# A nanobody on the helical face of a HEPN domain-containing protein

The surface covered by this nanobody is a largely helical face of its target, a HEPN domain-containing protein. It takes in a short stretch of loop and mixes nonpolar side chains with polar and charged ones. This work is computational: every structure and binding outcome here is computed rather than measured by experiment.

Target sequence: MDNPYERLAHAIILQAVKDYRKACKRLKCNPQSEAAHRYFISCQKFFLSEWFKEITDTDGEHLLKKLNEEVGRIDS

Starting nanobody: EVQLVESGGGLVQPGGSLRLSCAASGFTFDDLTIIGWVRRAPGKGEELVARLTIALNFTYYADSVKGRFTISADISKNTAYLQMNSLRVEDTAVYYCAREEVSPRPFEDEIIWGQGTLVTVSS

Predicted complex (target, then binder):
Amino acid sequence: MDNPYERLAHAIILQAVKDYRKACKRLKCNPQSEAAHRYFISCQKFFLSEWFKEITDTDGEHLLKKLNEEVGRIDS
Amino acid sequence: EVQLVESGGGLVQPGGSLRLSCAASGFTFDDLTIIGWVRRAPGKGEELVARLTIALNFTYYADSVKGRFTISADISKNTAYLQMNSLRVEDTAVYYCAREEVSPRPFEDEIIWGQGTLVTVSS
């Protein structure tokens, strides 16, 4: 994978994954926080966005389901 | 048509229990669904009572109901529930089921509301 565009897209997706994990942790620790809830929603929106579909062939909804399974397993 | 229909409300004595149901039609609950219960008492504003993030099983409860109320969902029945135990007079309200519609566009999140079901806690 030598394409600079593909490397940038991959880095952006990896950062979004890290942000989503952070959002889930914040919401778990502060479930009454409106700010934590809005941040969580904002991270979800990225994976569902048209932009996500343009930068990768990965299904954003499927990735979210996989991330949710990972987060649930780690927190148990 | 996308619709939420509540049931299970009624008159109950203090200390009693009720289970509210919220059946969805026109859409299916899934792992990305966020469902909640909001109540409105006479002369008061709306209070978020409970919220469930299904995929992560994150639950929120208002301090006023914590330890007494339990939110749950059964995806196979396309239904959410609110189990209300140890009911108090101050729990008297119209209870609404609500679903957060997550939109990829900013500020486009909409809430789909049910019709409401009345819960009256009185001697």

Residues are numbered sequentially along each chain, without an antibody numbering scheme. Each mutant is made from, and compared with, the current lead, the best design up to that point. The first lead is the starting nanobody, which cannot be placed on the target with confidence.

## 1. S103W

Tryptophan replaces Ser103 in the binder's CDR3, a residue with no assignable contacts. The mutant is disfavored by the calculation and is set aside. Its placement is also uncertain, so contacts offer no explanation.

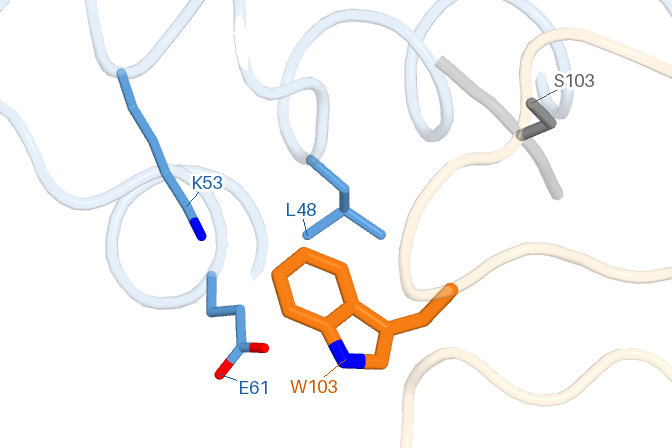
S103W, with the old binder laid onto the new pose, showing the old side chain in gray, the new one in orange, and target Leu48, Lys53 and Glu61 in blue. The close-ups each come from a single predicted structure, whose polar contacts are dashed; the discussion ignores those that don't recur across predictions.

## 2. L32W

In CDR1, the binder's Leu32, whose partners are likewise unknown, becomes tryptophan. The change is predicted to diminish binding and is not kept. No reliable arrangement emerges to show what the larger ring does.

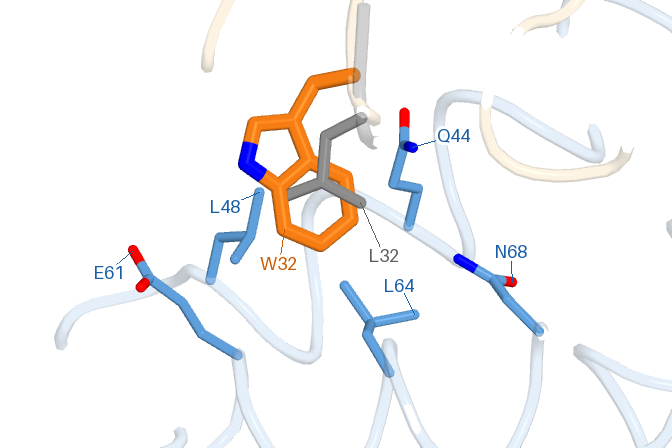
L32W with target Gln44, Leu48, Glu61, Leu64 and Asn68.

## 3. F107G

Phe107 of the binder's CDR3, also without assignable contacts, is reduced to glycine. The calculation favors this mutant, which becomes the current lead. The nanobody now adopts a defined position, although Gly107 makes no consistent contact with the target. Removing the ring may relieve crowding, or glycine may allow the loop a more suitable backbone shape.

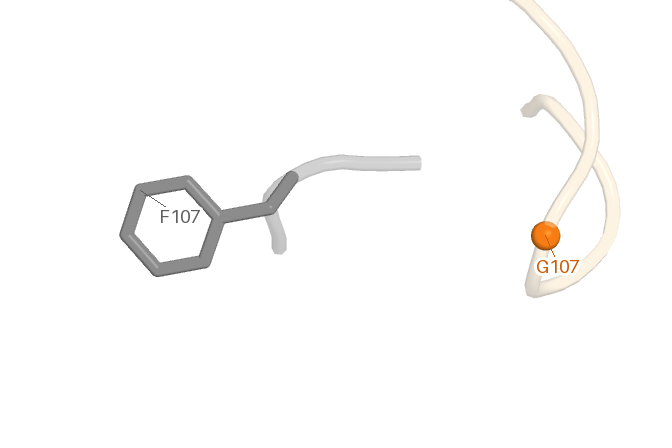
F107G, with the old binder laid onto the new pose and no target residue near enough to draw.

## 4. R51F

The binder's Arg51, in CDR2, forms a salt bridge with target Glu34 and both hydrogen-bonds to and rests against target His37. Replacing it with phenylalanine is predicted to be severely damaging, and the lead stands. The mutant has no dependable placement, probably because phenylalanine supplies neither the charge nor the hydrogen-bond donors that suit this polar patch.

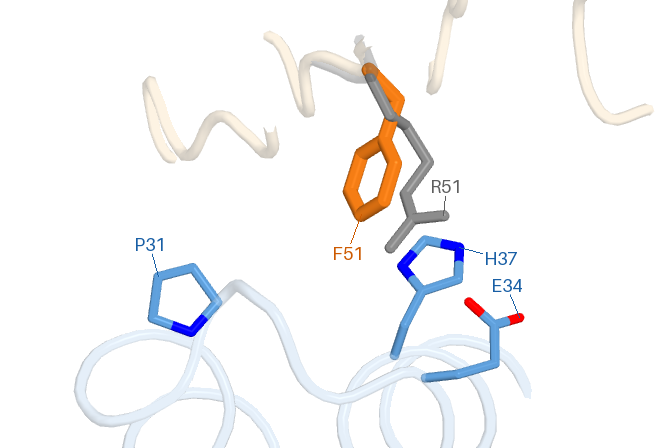
R51F laid onto the earlier design's pose, with target Pro31, Glu34 and His37.

## 5. T53D and F58W

Two changes fall in the binder's CDR2: Thr53, which lies against target Phe40, becomes aspartate, and Phe58, which covers target Leu27 and Lys28, becomes tryptophan. The pair is strongly disfavored by the calculation, and neither is retained. The binding geometry becomes uncertain. A carboxylate against an aromatic ring could be costly, as could the bulk of tryptophan, but their effects cannot be separated.

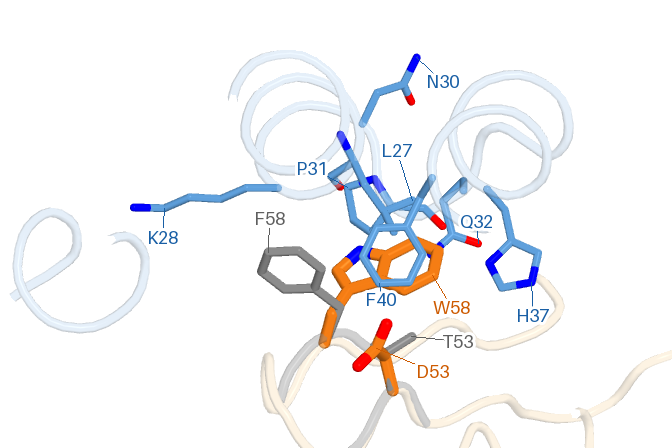
T53D and F58W laid onto the earlier design's pose, with target residues including Leu27, Lys28, His37 and Phe40.

## 6. P106T

Threonine takes the place of the binder's Pro106, a CDR3 residue with no regular target partner. This is predicted to boost binding, and the mutant takes over as the current lead.

Thr106 has no regular partner either, but contacts shift elsewhere. Binder Tyr60, Val102 and Pro104 now meet target Pro31, Ile41 and Glu61, respectively. Target Glu61 loses its contact with binder Leu32 and is no longer near the like charge of binder Asp30. Lifting proline's backbone constraint may let the nanobody settle more comfortably.

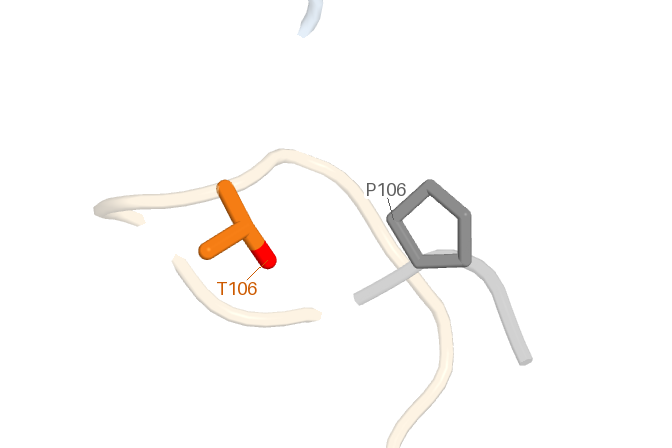
P106T, with the old binder laid onto the new pose and no target residue within drawing range.

## 7. R105Y and E108F

In the binder's CDR3, Arg105, which grazes target Lys53, becomes tyrosine, while Glu108, salt-bridged to target Lys45, becomes phenylalanine. Together they are predicted to diminish binding sharply, so both are dropped. The mutant cannot be reliably positioned. Loss of the salt bridge is a plausible cause, though neither change is tested alone.

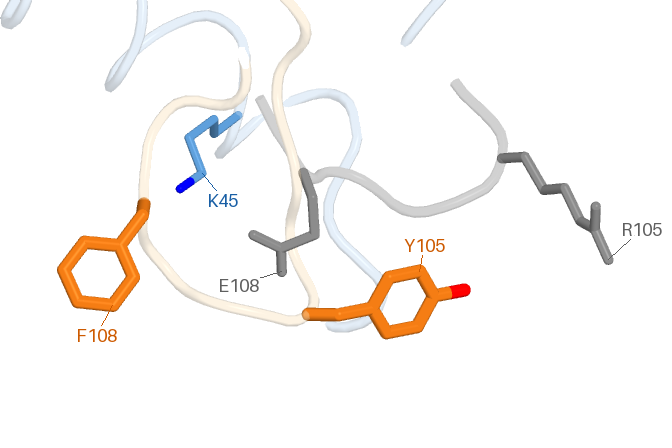
R105Y and E108F laid onto the earlier design's pose, with target Lys45.

## 8. E100D

Glu100 in the binder's CDR3 hydrogen-bonds to target His37 and leans on target Ile41. Shortening it to aspartate is heavily disfavored by the calculation, and glutamate stays. The complex loses its defined arrangement. Since the charge is unchanged, reach seems to matter: one methylene fewer may compromise both the hydrogen bond and the packing.

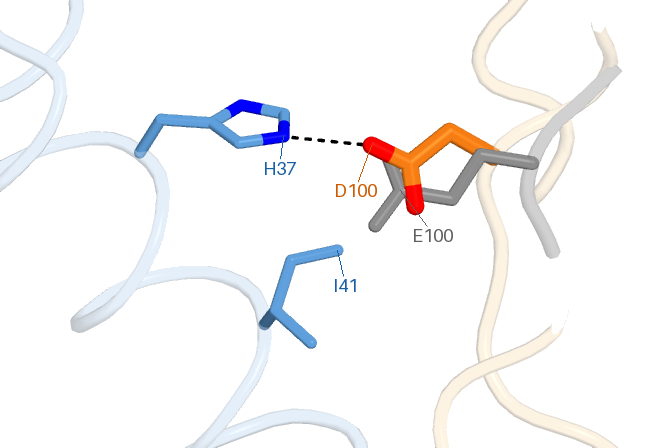
E100D with target His37 and Ile41.

## 9. P104K

The binder's Pro104, which sits against target Glu61 from CDR3, becomes lysine. The change is predicted to be advantageous and joins the current lead. Lys104 preserves the contact and adds a salt bridge to the same glutamate. A long side chain ending in a complementary charge likely accounts for the gain.

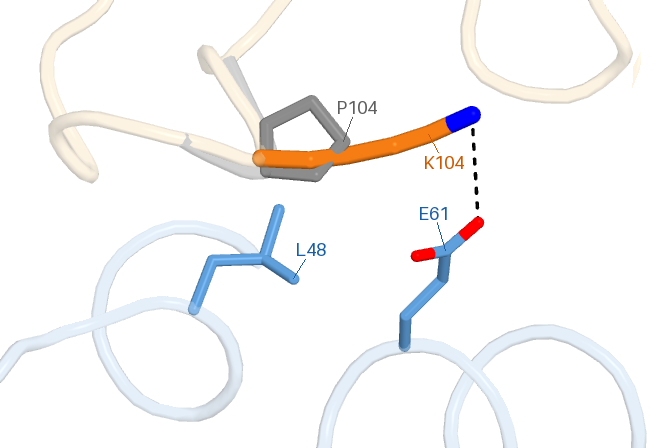
P104K with target Leu48 and Glu61.

## 10. A55V

Ala55 of the binder's CDR2, nestled against target Asn68, is enlarged to valine. The calculation disfavors the mutant, leaving the lead as it is. Val55 only brushes Asn68, which gains a hydrogen bond from binder Asp31. The branched side chain may fit poorly where a methyl group sits closely.

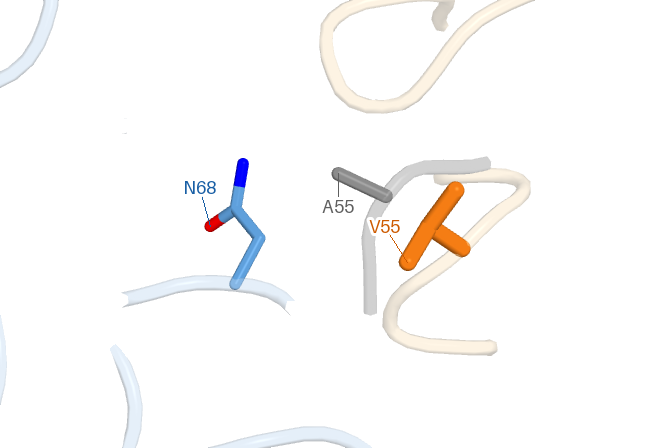
A55V with target Asn68.

## 11. G107R

Arginine replaces the binder's Gly107, which in the current lead lightly touches target Lys45 and Leu48. A large loss of binding is predicted, and glycine is retained.

Arg107 lies on target Leu48 and forms a salt bridge with target Glu50, but it also approaches the positive charge of target Lys53, and binder Glu100 loses its packing on target Ile41. Repulsion may contribute. Because glycine also outranks uncharged phenylalanine, however, a need for small size or backbone freedom is the broader inference.

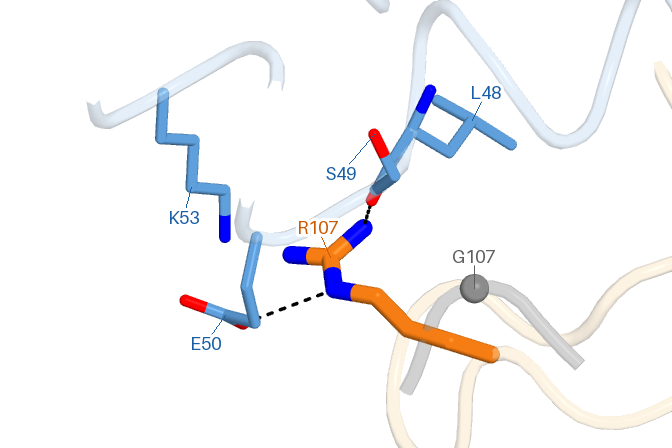
G107R with target Leu48, Ser49, Glu50 and Lys53.

## 12. V102P

The binder's Val102, in CDR3, sits among Ile41, Gln44, Lys45 and Leu48 along one target helix. Proline here is predicted to be highly damaging and is not adopted. No trustworthy placement remains. Proline probably both spoils the fit of the branched side chain and restricts the loop's backbone.

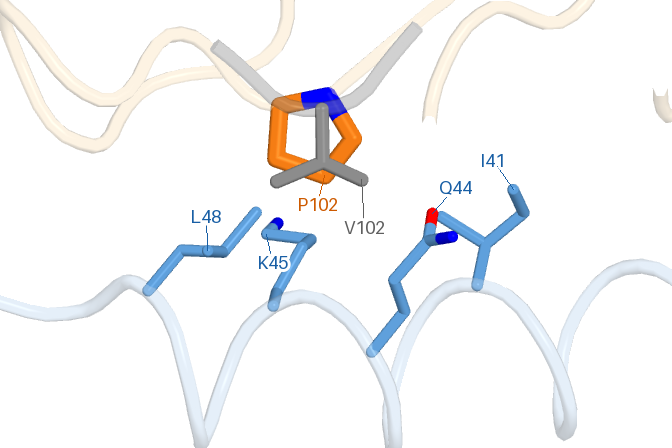
V102P with target Ile41, Gln44, Lys45 and Leu48.

## 13. F58D

Phe58 in the binder's CDR2, now resting on target Cys24, Leu27 and Lys28, becomes aspartate. The calculation strongly disfavors this mutant, and the lead is unchanged. Its position on the target is unresolved. Despite the lysine's charge, this patch appears to call for nonpolar contact, which a short carboxylate cannot supply.

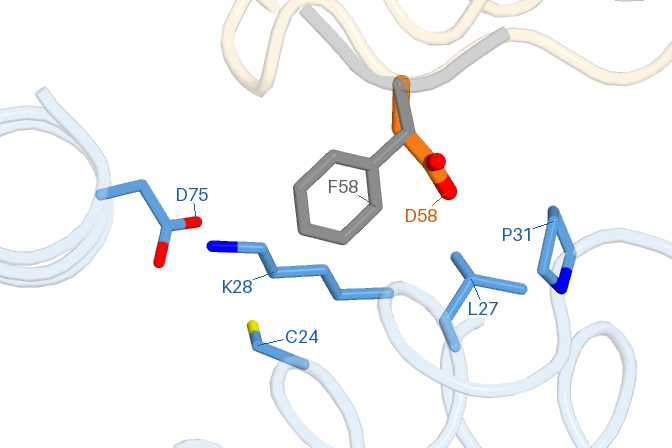
F58D laid onto the earlier design's pose, with target Cys24, Leu27, Lys28, Pro31 and Asp75.

## 14. L32Y

Tyrosine replaces the binder's Leu32, which skims target Gln44, Leu48, Leu64 and Asn68. The change is predicted to diminish binding and is discarded. Tyr32 settles against target Leu64, but the salt bridge from binder Lys104 to target Glu61 disappears. With tryptophan also disfavored here, a large aromatic ring may disturb its surroundings more than it helps.

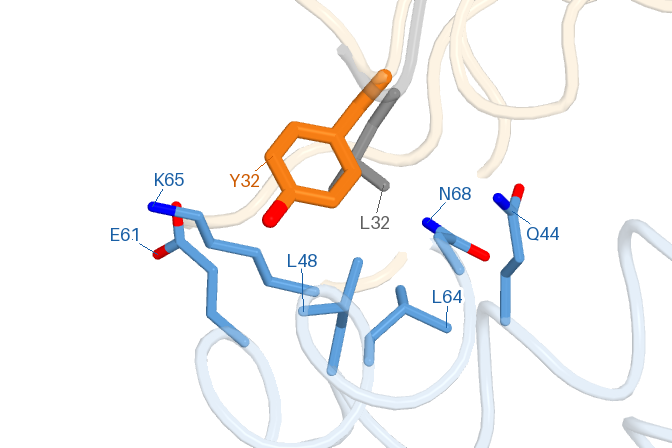
L32Y with target Gln44, Leu48, Glu61, Leu64, Lys65 and Asn68.

## 15. A55L

The binder's Ala55, in contact with target Asn68, now becomes leucine. This is predicted to be very damaging, so alanine remains. Leu55 still lies against Asn68, and the contacts alone do not explain the loss. Taken with valine, the result suggests that there is little room at this position.

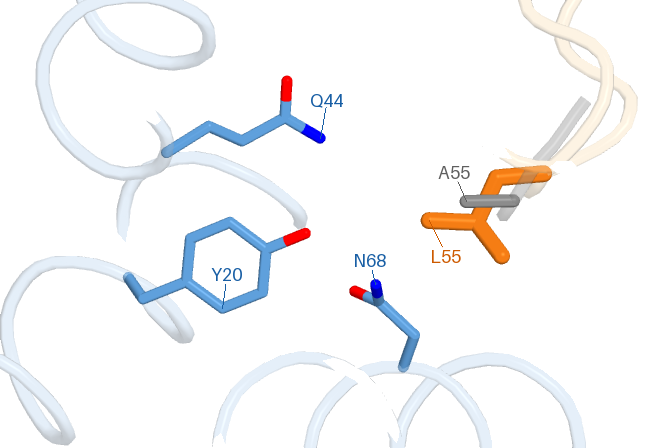
A55L with target Tyr20, Gln44 and Asn68.

## 16. D109E

Asp109 in the binder's CDR3, which abuts target Ile41, is lengthened to glutamate. The change is predicted to be tolerated, with essentially no effect, and is not carried forward. Glu109 exchanges the Ile41 contact for a salt bridge with target Arg38, while binder Phe58 picks up target Pro31. The gains and the loss may roughly cancel.

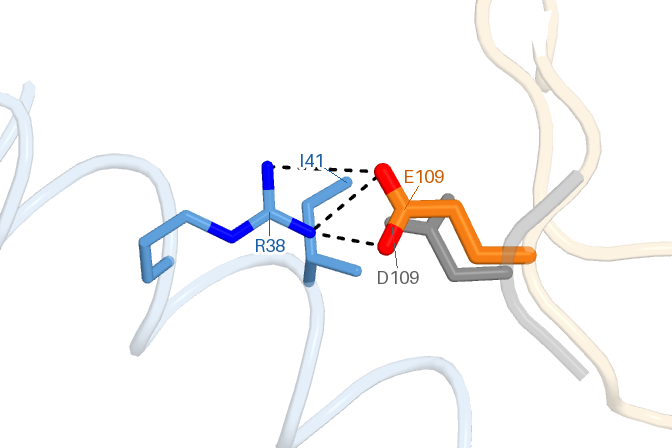
D109E with target Arg38 and Ile41.

## 17. I54L and F58M

In the binder's CDR2, Ile54, which has no persistent target contact, becomes leucine, and Phe58, lying over target Cys24, Leu27 and Lys28, becomes methionine. The pair is favored by the calculation, and both enter the current lead.

Leu54 still lacks a regular partner, while Met58 covers target Leu27, Lys28 and Pro31. Nearby, binder Leu56 gains target Lys28 and gives up target Val71. Flexible, nonpolar methionine may follow this surface better than a rigid ring, but Leu54 could also adjust the loop, so neither earns the credit alone.

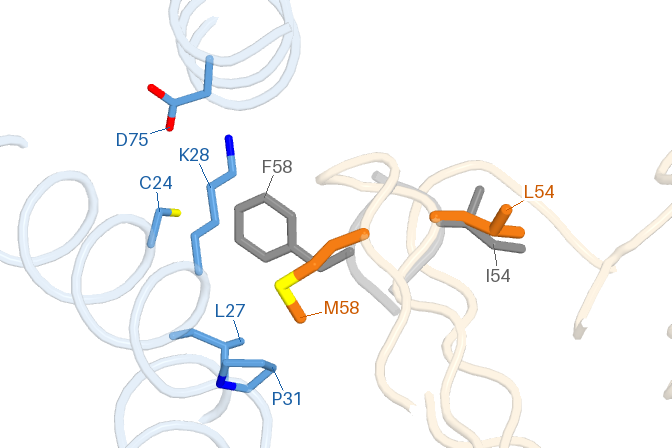
I54L and F58M with target Cys24, Leu27, Lys28, Pro31 and Asp75.

## The resulting design

The best design overall carries I54L, F58M, P104K, P106T and F107G. It is predicted to bind far better than the starting nanobody, and its interface is modelled with confidence.

Final sequence: EVQLVESGGGLVQPGGSLRLSCAASGFTFDDLTIIGWVRRAPGKGEELVARLTLALNMTYYADSVKGRFTISADISKNTAYLQMNSLRVEDTAVYYCAREEVSKRTGEDEIIWGQGTLVTVSS

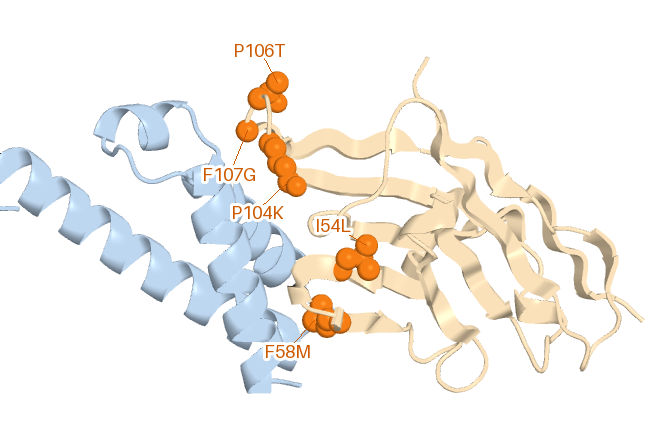
The whole final complex, with the target in pale blue, the binder in pale orange, and side chains that differ from the start as orange spheres.

## What this target asks of a binder

The predictions favor long, charged binder side chains at the target's polar sites: Arg51 at Glu34 and His37, Glu100 at His37, and Lys104 at Glu61. Binder Glu108 pairs with target Lys45, though its contribution is not isolated. Either acidic residue is tolerated at binder position 109.

For packing, they favor side chains of moderate size. Binder Val102 fits among target Ile41, Gln44, Lys45 and Leu48, binder Leu32 meets target Leu64, and a nonpolar residue at binder position 58 covers target Leu27 and Lys28. In the final model, binder Thr53 and Leu56 also touch target Phe40, binder Ile34 lies on target His37, and binder Tyr60 covers the target loop at Pro31 and Gln32. In CDR3, Thr106 and Gly107 are preferred despite little direct contact, probably for the loop shape they permit.

The calculations argue against bulk at binder positions 55 and 107, aromatic rings at 32 and 51, tryptophan at 103, proline at 102, and aspartate at 58 or 100. A new salt bridge is no guarantee of a predicted gain: the one favored here, from binder Lys104, comes with the existing contacts intact.